Researcher: The target is a protein containing a family 25 carbohydrate binding module: MHYETHEVPVKVKPMPITYGERVTVLYNGILGQNPGEEVYVHTGYGRNDNWRMVKDIKMEKTRSGWEASFTVTDDSRLNMCFKDNHNRWDNNYGKNWSFEVHNGELGI

The starting design is a 77-residue minibinder: MSKYEFTDEQLEYIELYHRLGGLELETQEEQIEIMAKAFGSLEEGKRIFNQIQEAMNKNGPPPLEKFIELVERIAAQ

The two are predicted to dock like this:
């Protein structure tokens, strides 16, 4: 039996994610719990098994956790995981985090 | 013809490496040592570790099935 009681280690806002607009990622996973670490969000677009436009974006530590903001530059899925400055990765047990991106049309 | 025929012991180390990279904050030396155990030498372990890191930095970290395929391709070099 699985429970759905959790703190989610990754939050993205705003939702839904829209191509061409900024998003903010909040990270509270295992990499962010050591003092003095540098944490990066590792982003890419497209299929979760074949990312395009891969980038590392340095996150800032805040009271709410580690945060980064960036503009969504592709209209396919936004994929992410996290790395630190010691080659350690939080990749959600190999699944990463993958979100739909909307192309900015307001469907009616 | 296939390179997917890792021994059970090799697969255990490869799967351990994959799991630890997302969960347990292993040092670089510990990550290298896991691959060294799987492939029989520290030198090979370092080579495989470095190529895994390069692949993950150029792409997303793959799920386990694709990760095993990646390691097989690296080891065959």
């Amino acid at each position: 039996m699985h429970y759905e009681t959790h703190e989610v280690p990754v939050k993205v806002k705003p939702m839904p994610i829209t191509y061409g607009e900024r998003v903010t990622v909040l990270y509270n996973g295992i990499l962010g719990q050591n003092p003095g670490e540098e944490v990066y969000v590792h982003t890419g677009y497209g299929r979760n098994d074949n990312w395009r436009m891969v980038k590392d974006i340095k996150m800032e530590k805040t009271r709410s956790g580690w945060e980064a903001s960036f503009t969504v530059t592709d209209d396919s899925r936004l994929n992410m995981c996290f790395k630190d400055n010691h080659n350690r990765w939080d990749n959600n047990y190999g699944k990463n985090w993958s979100f739909e991106v909307h192309n900015g049309e307001l469907g009616i | 013809m296939s390179k997917y025929e890792f021994t059970d012991e090799q697969l255990e180390y490869i799967e351990l490496y994959h799991r630890l990279g997302g969960l347990e904050l292993e040092t670089q030396e510990e990550q290298i040592e896991i691959m060294a155990k799987a492939f029989g030498s520290l030198e090979e372990g370092k080579r495989i570790f470095n190529q895994i890191q390069e692949a993950m930095n150029k792409n997303g970290p793959p799920p386990l099935e694709k990760f095993i395929e990646l390691v097989e391709r690296i080891a065959a070099q």

Where does it sit?

Modeller: On target strands carrying His42, Cys81, Lys83, Asn87 and Trp89, and loops carrying Trp51, Asn91 and Asn96. All structures and outcomes here are computed predictions, untested by experiment.

Researcher: Binder Met56 and Asn59 both hydrogen-bond through their backbones to target His42, and Met56 rests against target Trp89. Is the M56Q, N59H variant a stronger or weaker candidate?

Modeller: Neither; it is predicted to be about equivalent, so the start remains the baseline. Gln56 keeps both contacts. His59 loses its bond and grazes target Val54, while binder His18 meets target Gly94.

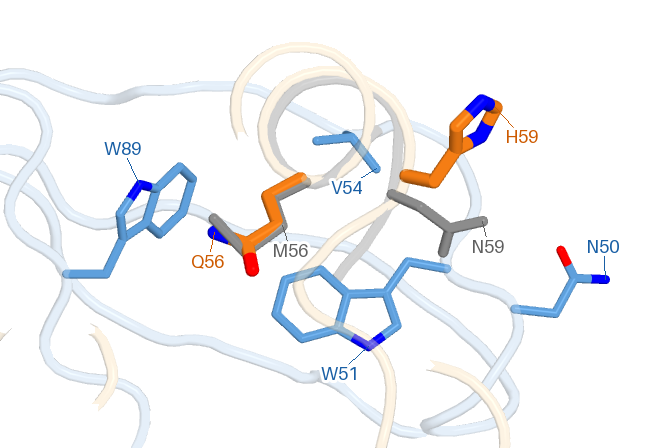
M56Q and N59H, with old side chains gray, new ones orange, and target Asn50, Trp51, Val54 and Trp89 blue. The close-ups each come from a single predicted structure, whose polar contacts are dashed; the text follows the consensus of the predictions, so the two can differ.

Researcher: Binder Leu23 brushes target Ile30 and Trp89, and binder Lys58 brushes target Val54. Imagine L23I with K58Y. How would affinity compare?

Modeller: Predicted affinity is lower. The variant cannot be placed reliably, and either substitution could be responsible.

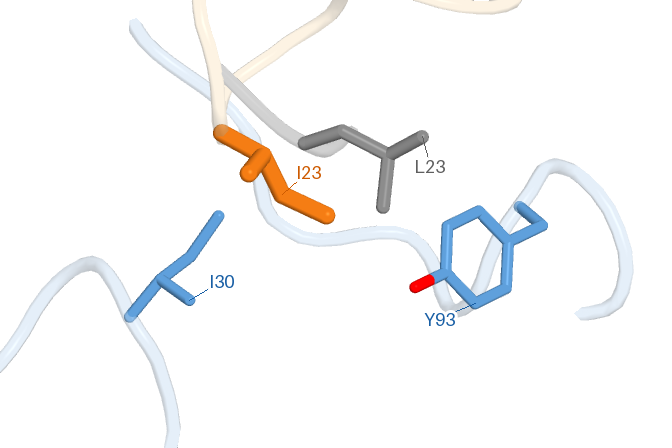
L23I laid onto the earlier design's pose, near target Ile30 and Tyr93.

Researcher: Evaluate G22N with Q53R. Binder Gly22 has no stable contact; Gln53 leans on target Asn87 and hydrogen-bonds to target Trp89.

Modeller: Computed affinity falls sharply, and no dependable binding arrangement emerges. Losing glutamine's contacts may matter, but the two effects cannot be separated.

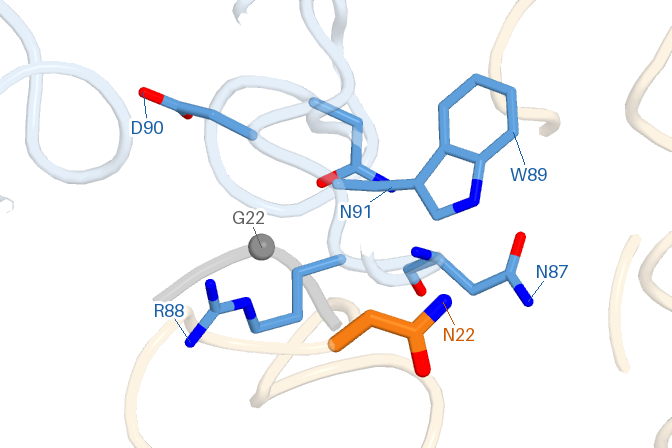
G22N laid onto the earlier design's pose, near target Asn87, Trp89 and Asn91.

Researcher: Binder Asn57, in helix 3, hydrogen-bonds to target Lys83 and touches target Trp89. Would N57I lose grip?

Modeller: Yes, its modelled grip loosens, and its placement is uncertain. Isoleucine's side chain cannot accept a hydrogen bond from lysine, which may be why.

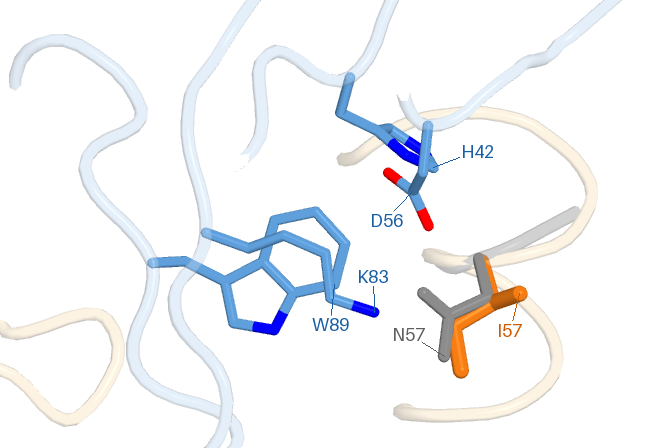
N57I beside target His42, Asp56, Lys83 and Trp89.

Researcher: Neither Arg19, in binder helix 1, nor Glu24, in the following loop, steadily touches the target. Is R19K with E24G stronger or weaker?

Modeller: Stronger, by prediction, and it becomes the baseline. Lys19 still has no steady partner, but Gly24 forms a backbone-to-backbone hydrogen bond with target Trp89, replacing the one from binder Gly21. Glycine's flexibility may permit this pairing, though neither substitution is tested alone.

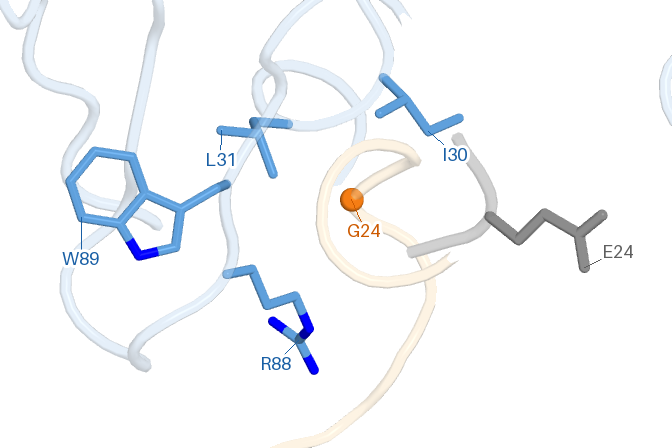
E24G, with the old binder laid onto the new pose, near target Ile30, Leu31, Arg88 and Trp89.

Researcher: Binder Phe49 lies against target Asn87, and Lys66, in binder helix 4, skims target Asp49. How would a version with F49V and K66N compare?

Modeller: Its expected affinity is lower. Neither new residue holds a contact. Both may be too short, though their shares of the loss are unknown.

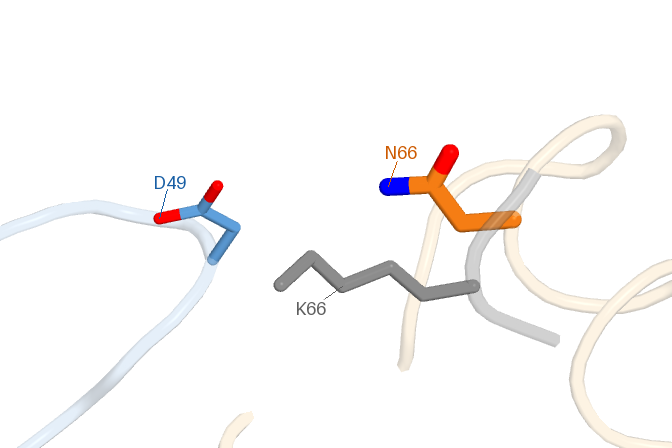
K66N beside target Asp49.

Researcher: Binder loop residue Asn59 bonds through its backbone to target His42 and also to the backbone of target Trp51. What does N59M do to affinity?

Modeller: Predicted affinity increases greatly, making this the baseline. Met59 keeps only the His42 bond, while binder Pro61 shifts its packing from target Trp89 to Asn96. A flexible, nonpolar side chain may seat this loop better, although the contacts hardly explain so large a gain.

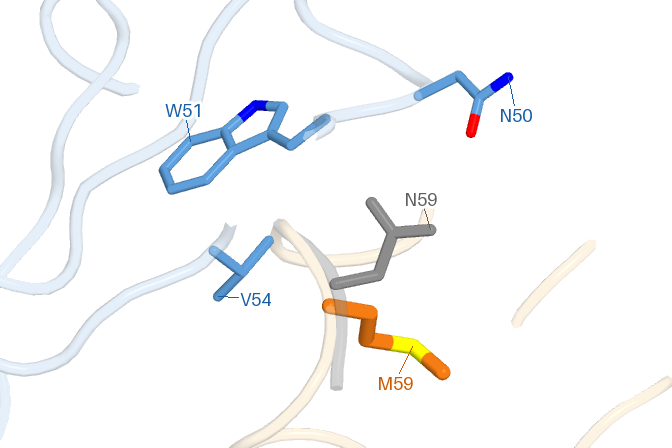
N59M beside target Asn50, Trp51 and Val54.

Researcher: With binder Met59 holding that backbone bond, would M59H loosen the grip?

Modeller: Yes, the computed grip is far looser. The bond survives, but binder Pro61 returns from target Asn96 to Trp89, which binder Asn57 also touches. Histidine seems to behave like asparagine here, consistent with the first variant.

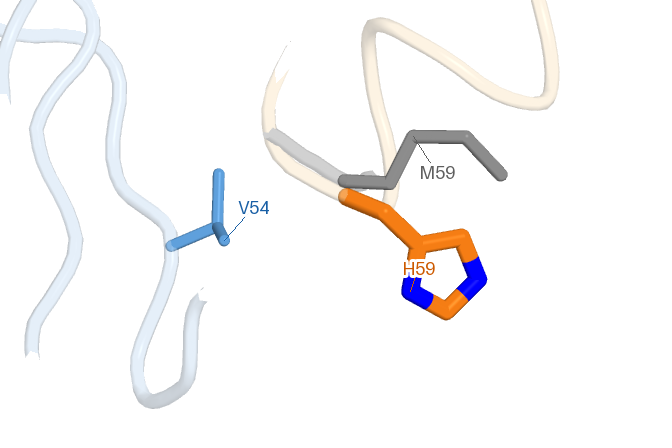
M59H beside target Val54.

Researcher: Binder Pro61, in the same loop, nestles among target Trp51, Cys81, Asn91 and Asn96. Is P61L a stronger or weaker candidate?

Modeller: Far weaker, the prediction suggests, with no trustworthy placement. Leucine is bulkier and lacks the ring that restrains proline's backbone, so both fit and loop shape may suffer.

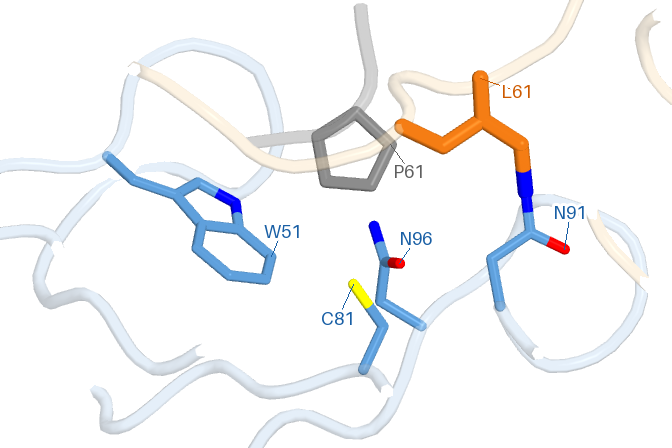
P61L among target Trp51, Cys81, Asn91 and Asn96.

Researcher: Binder Gln28, in helix 2, hydrogen-bonds to target Asn87. Suppose only Q28Y is changed. How does affinity compare?

Modeller: It is predicted to be much lower. Tyr28 only grazes Asn87, and binder Leu25 loses contact with target Ile30. The rigid ring probably cannot reproduce the amide's bonding geometry.

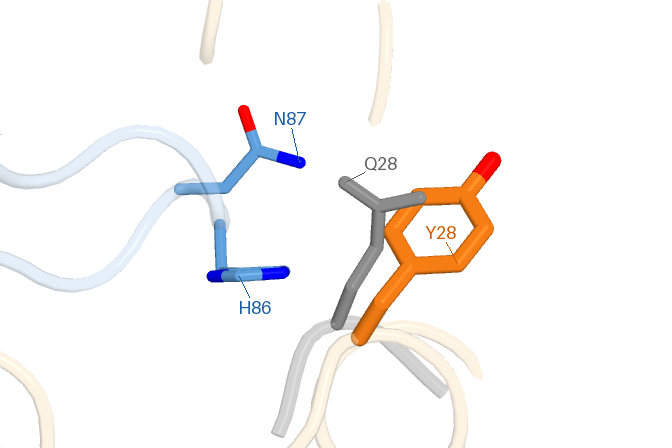
Q28Y beside target His86 and Asn87.

Researcher: Evaluate P61V, replacing the binder proline that contacts target Trp51, Cys81, Asn91 and Asn96.

Modeller: Modelled affinity drops steeply. Val61 sits against target Trp89 and Asn91, while binder Gly22 and Gly24 lose their backbone bonds to Asn91 and Trp89 respectively. A poor fit in one binder loop apparently disturbs the other.

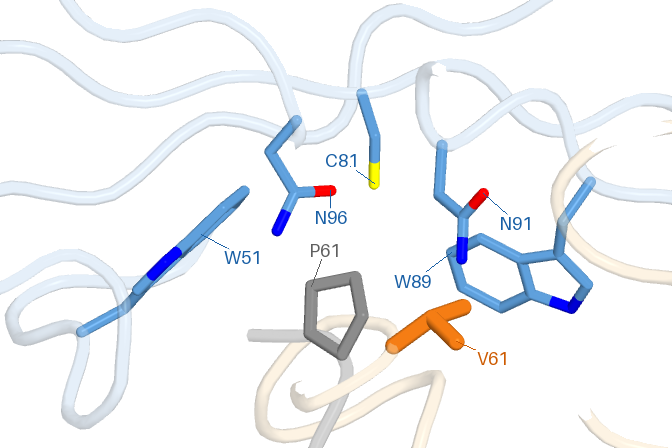
P61V among target Trp51, Cys81, Trp89, Asn91 and Asn96.

Researcher: Binder Gly21, ending helix 1, only just reaches target Trp89. Would G21Y lose grip?

Modeller: No, its predicted grip tightens, and it becomes the baseline. Tyr21 packs against Trp89, plausibly because its aromatic ring offers the tryptophan a broad surface that glycine lacks.

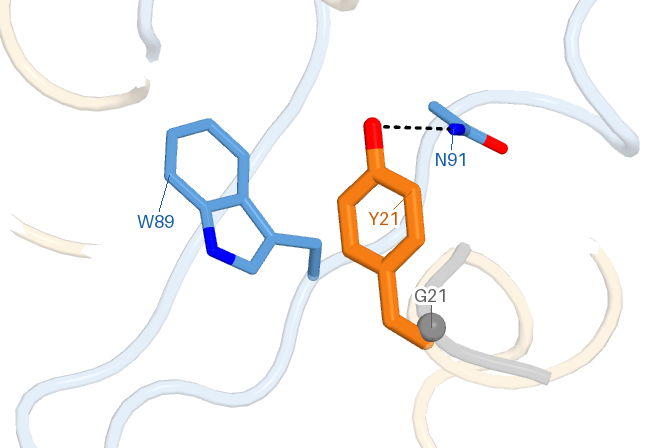
G21Y beside target Trp89 and Asn91.

Researcher: Binder Phe49, in helix 3, rests on target Asn87. Is F49A stronger or weaker?

Modeller: Much weaker, as computed. Ala49 makes no lasting contact, like valine earlier, suggesting that reaching Asn87 takes a large side chain. The ring may also support the binder's own fold.

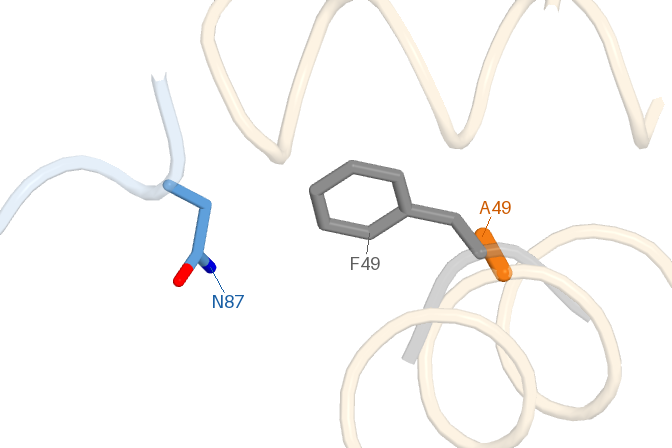
F49A beside target Asn87.

Researcher: Picture the baseline with Y21R, replacing the tyrosine against target Trp89. How would affinity compare?

Modeller: Expected affinity is far lower, although Arg21 still lies against Trp89 and binder Lys66 gains a salt bridge with target Asp49. The contacts do not explain this; perhaps a neutral aromatic ring suits the spot better than a flexible, charged chain.

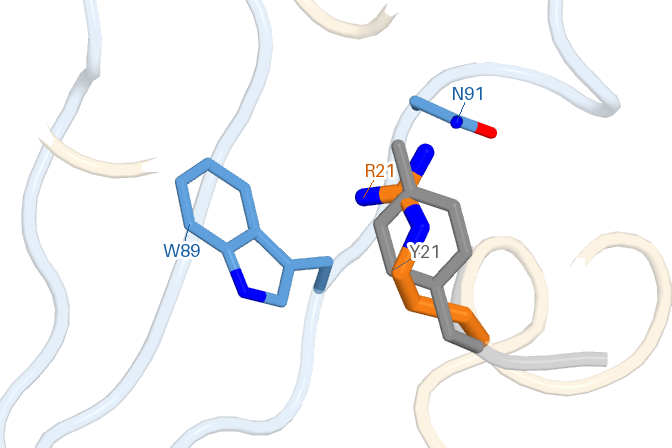
Y21R beside target Trp89 and Asn91.

Researcher: Binder Met59 still has its backbone bond to target His42. What is the effect of reverting it with M59N?

Modeller: Predicted affinity decreases greatly, even though Asn59 keeps that bond. This again points to methionine's side chain, possibly its nonpolar character.

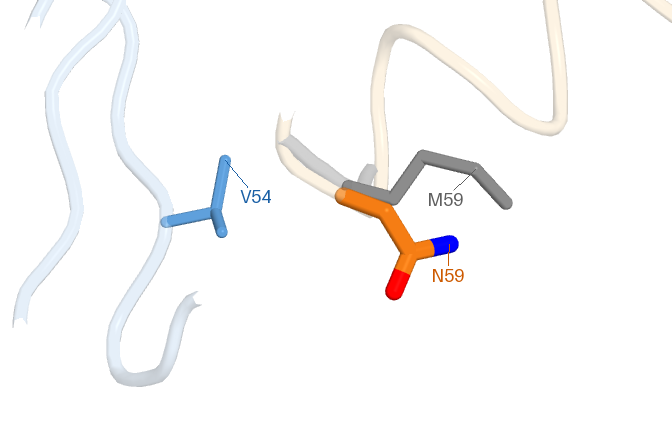
M59N beside target Val54.

Researcher: Binder Gly24 pairs backbones with target Trp89. Would G24M weaken the hold?

Modeller: Yes, the modelled hold loosens severely. Met24 touches target Ile30 and Leu31, but the backbone bond is gone. Glutamate also lacked it, so the pairing probably depends on glycine's small size or flexibility.

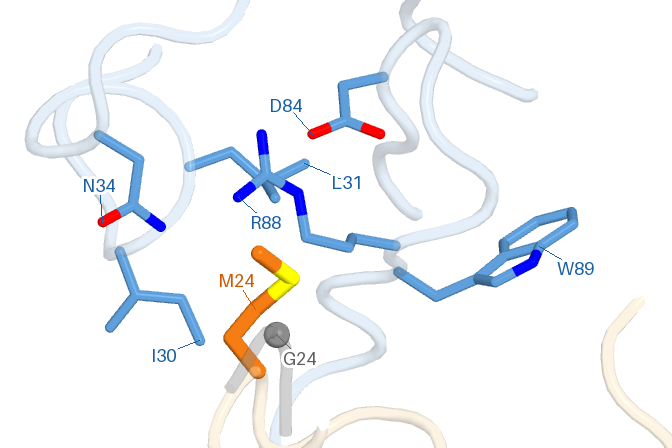
G24M near target Ile30, Leu31, Arg88 and Trp89.

Researcher: Binder Pro61 now sits against target Trp51, Cys81 and Asn96. Would P61A be stronger or weaker?

Modeller: Far weaker in the prediction. Ala61 merely skims target Trp51, Asn91 and Asn96. Since leucine and valine also fare badly, proline's particular shape seems to matter.

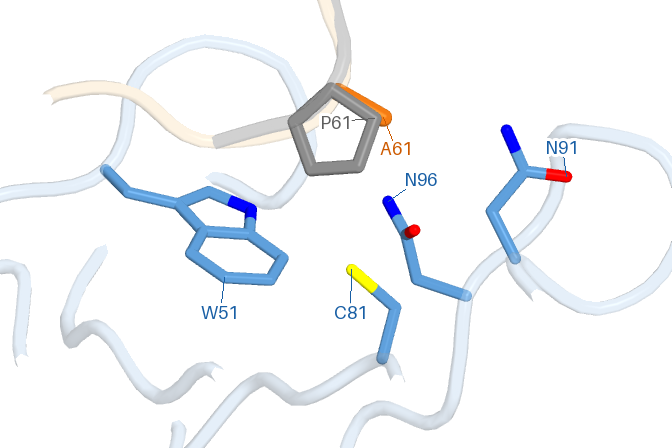
P61A among target Trp51, Cys81, Asn91 and Asn96.

Researcher: Binder Gly22 shares a backbone hydrogen bond with target Asn91. Imagine G22V alone. How would affinity compare?

Modeller: Computed affinity is much lower, and the binder's position is unresolved. A side chain may crowd or strain this loop, which would also fit the variant containing G22N.

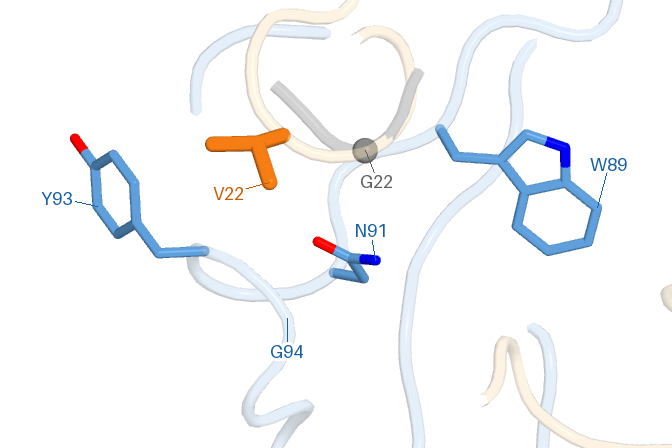
G22V near target Trp89, Asn91, Tyr93 and Gly94.

Researcher: Which design is best overall?

Modeller: The one carrying R19K, G21Y, E24G and N59M, predicted to bind far better than the start, with a confidently modelled interface: MSKYEFTDEQLEYIELYHKLYGLGLETQEEQIEIMAKAFGSLEEGKRIFNQIQEAMNKMGPPPLEKFIELVERIAAQ

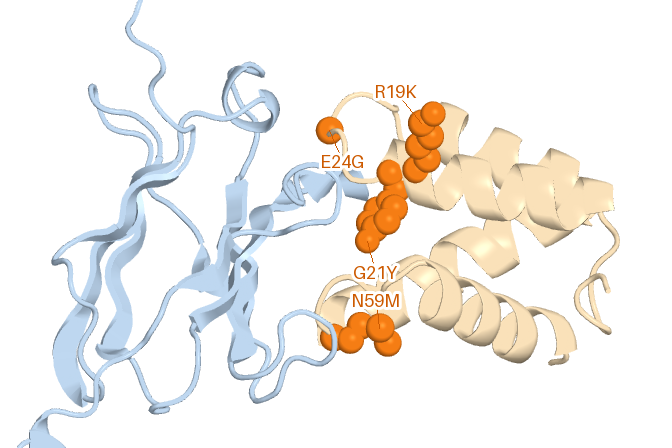
The final complex, with the target pale blue, the binder pale orange and side chains differing from the start as orange spheres.

Researcher: What does this target want from a binder?

Modeller: The predictions favor a binder loop that pairs backbones with target Asn91 and Trp89, using glycines at 22 and 24, with an aromatic Tyr21 alongside. In the other contacting loop, they favor nonpolar Met59, and Pro61 fitted against target Trp51, Cys81 and Asn96.

Around target Asn87, they favor a large binder residue like Phe49 and a hydrogen-bonding amide like Gln28, with another amide, binder Asn57, facing target Lys83. Binder Gln31, Gln53 and Met56 also line the interface, though none is varied alone.

They disfavor side chains at binder positions 22 and 24, arginine at 21, tyrosine at 28, small residues at 49, isoleucine at 57, asparagine or histidine at 59, and every tested replacement of Pro61.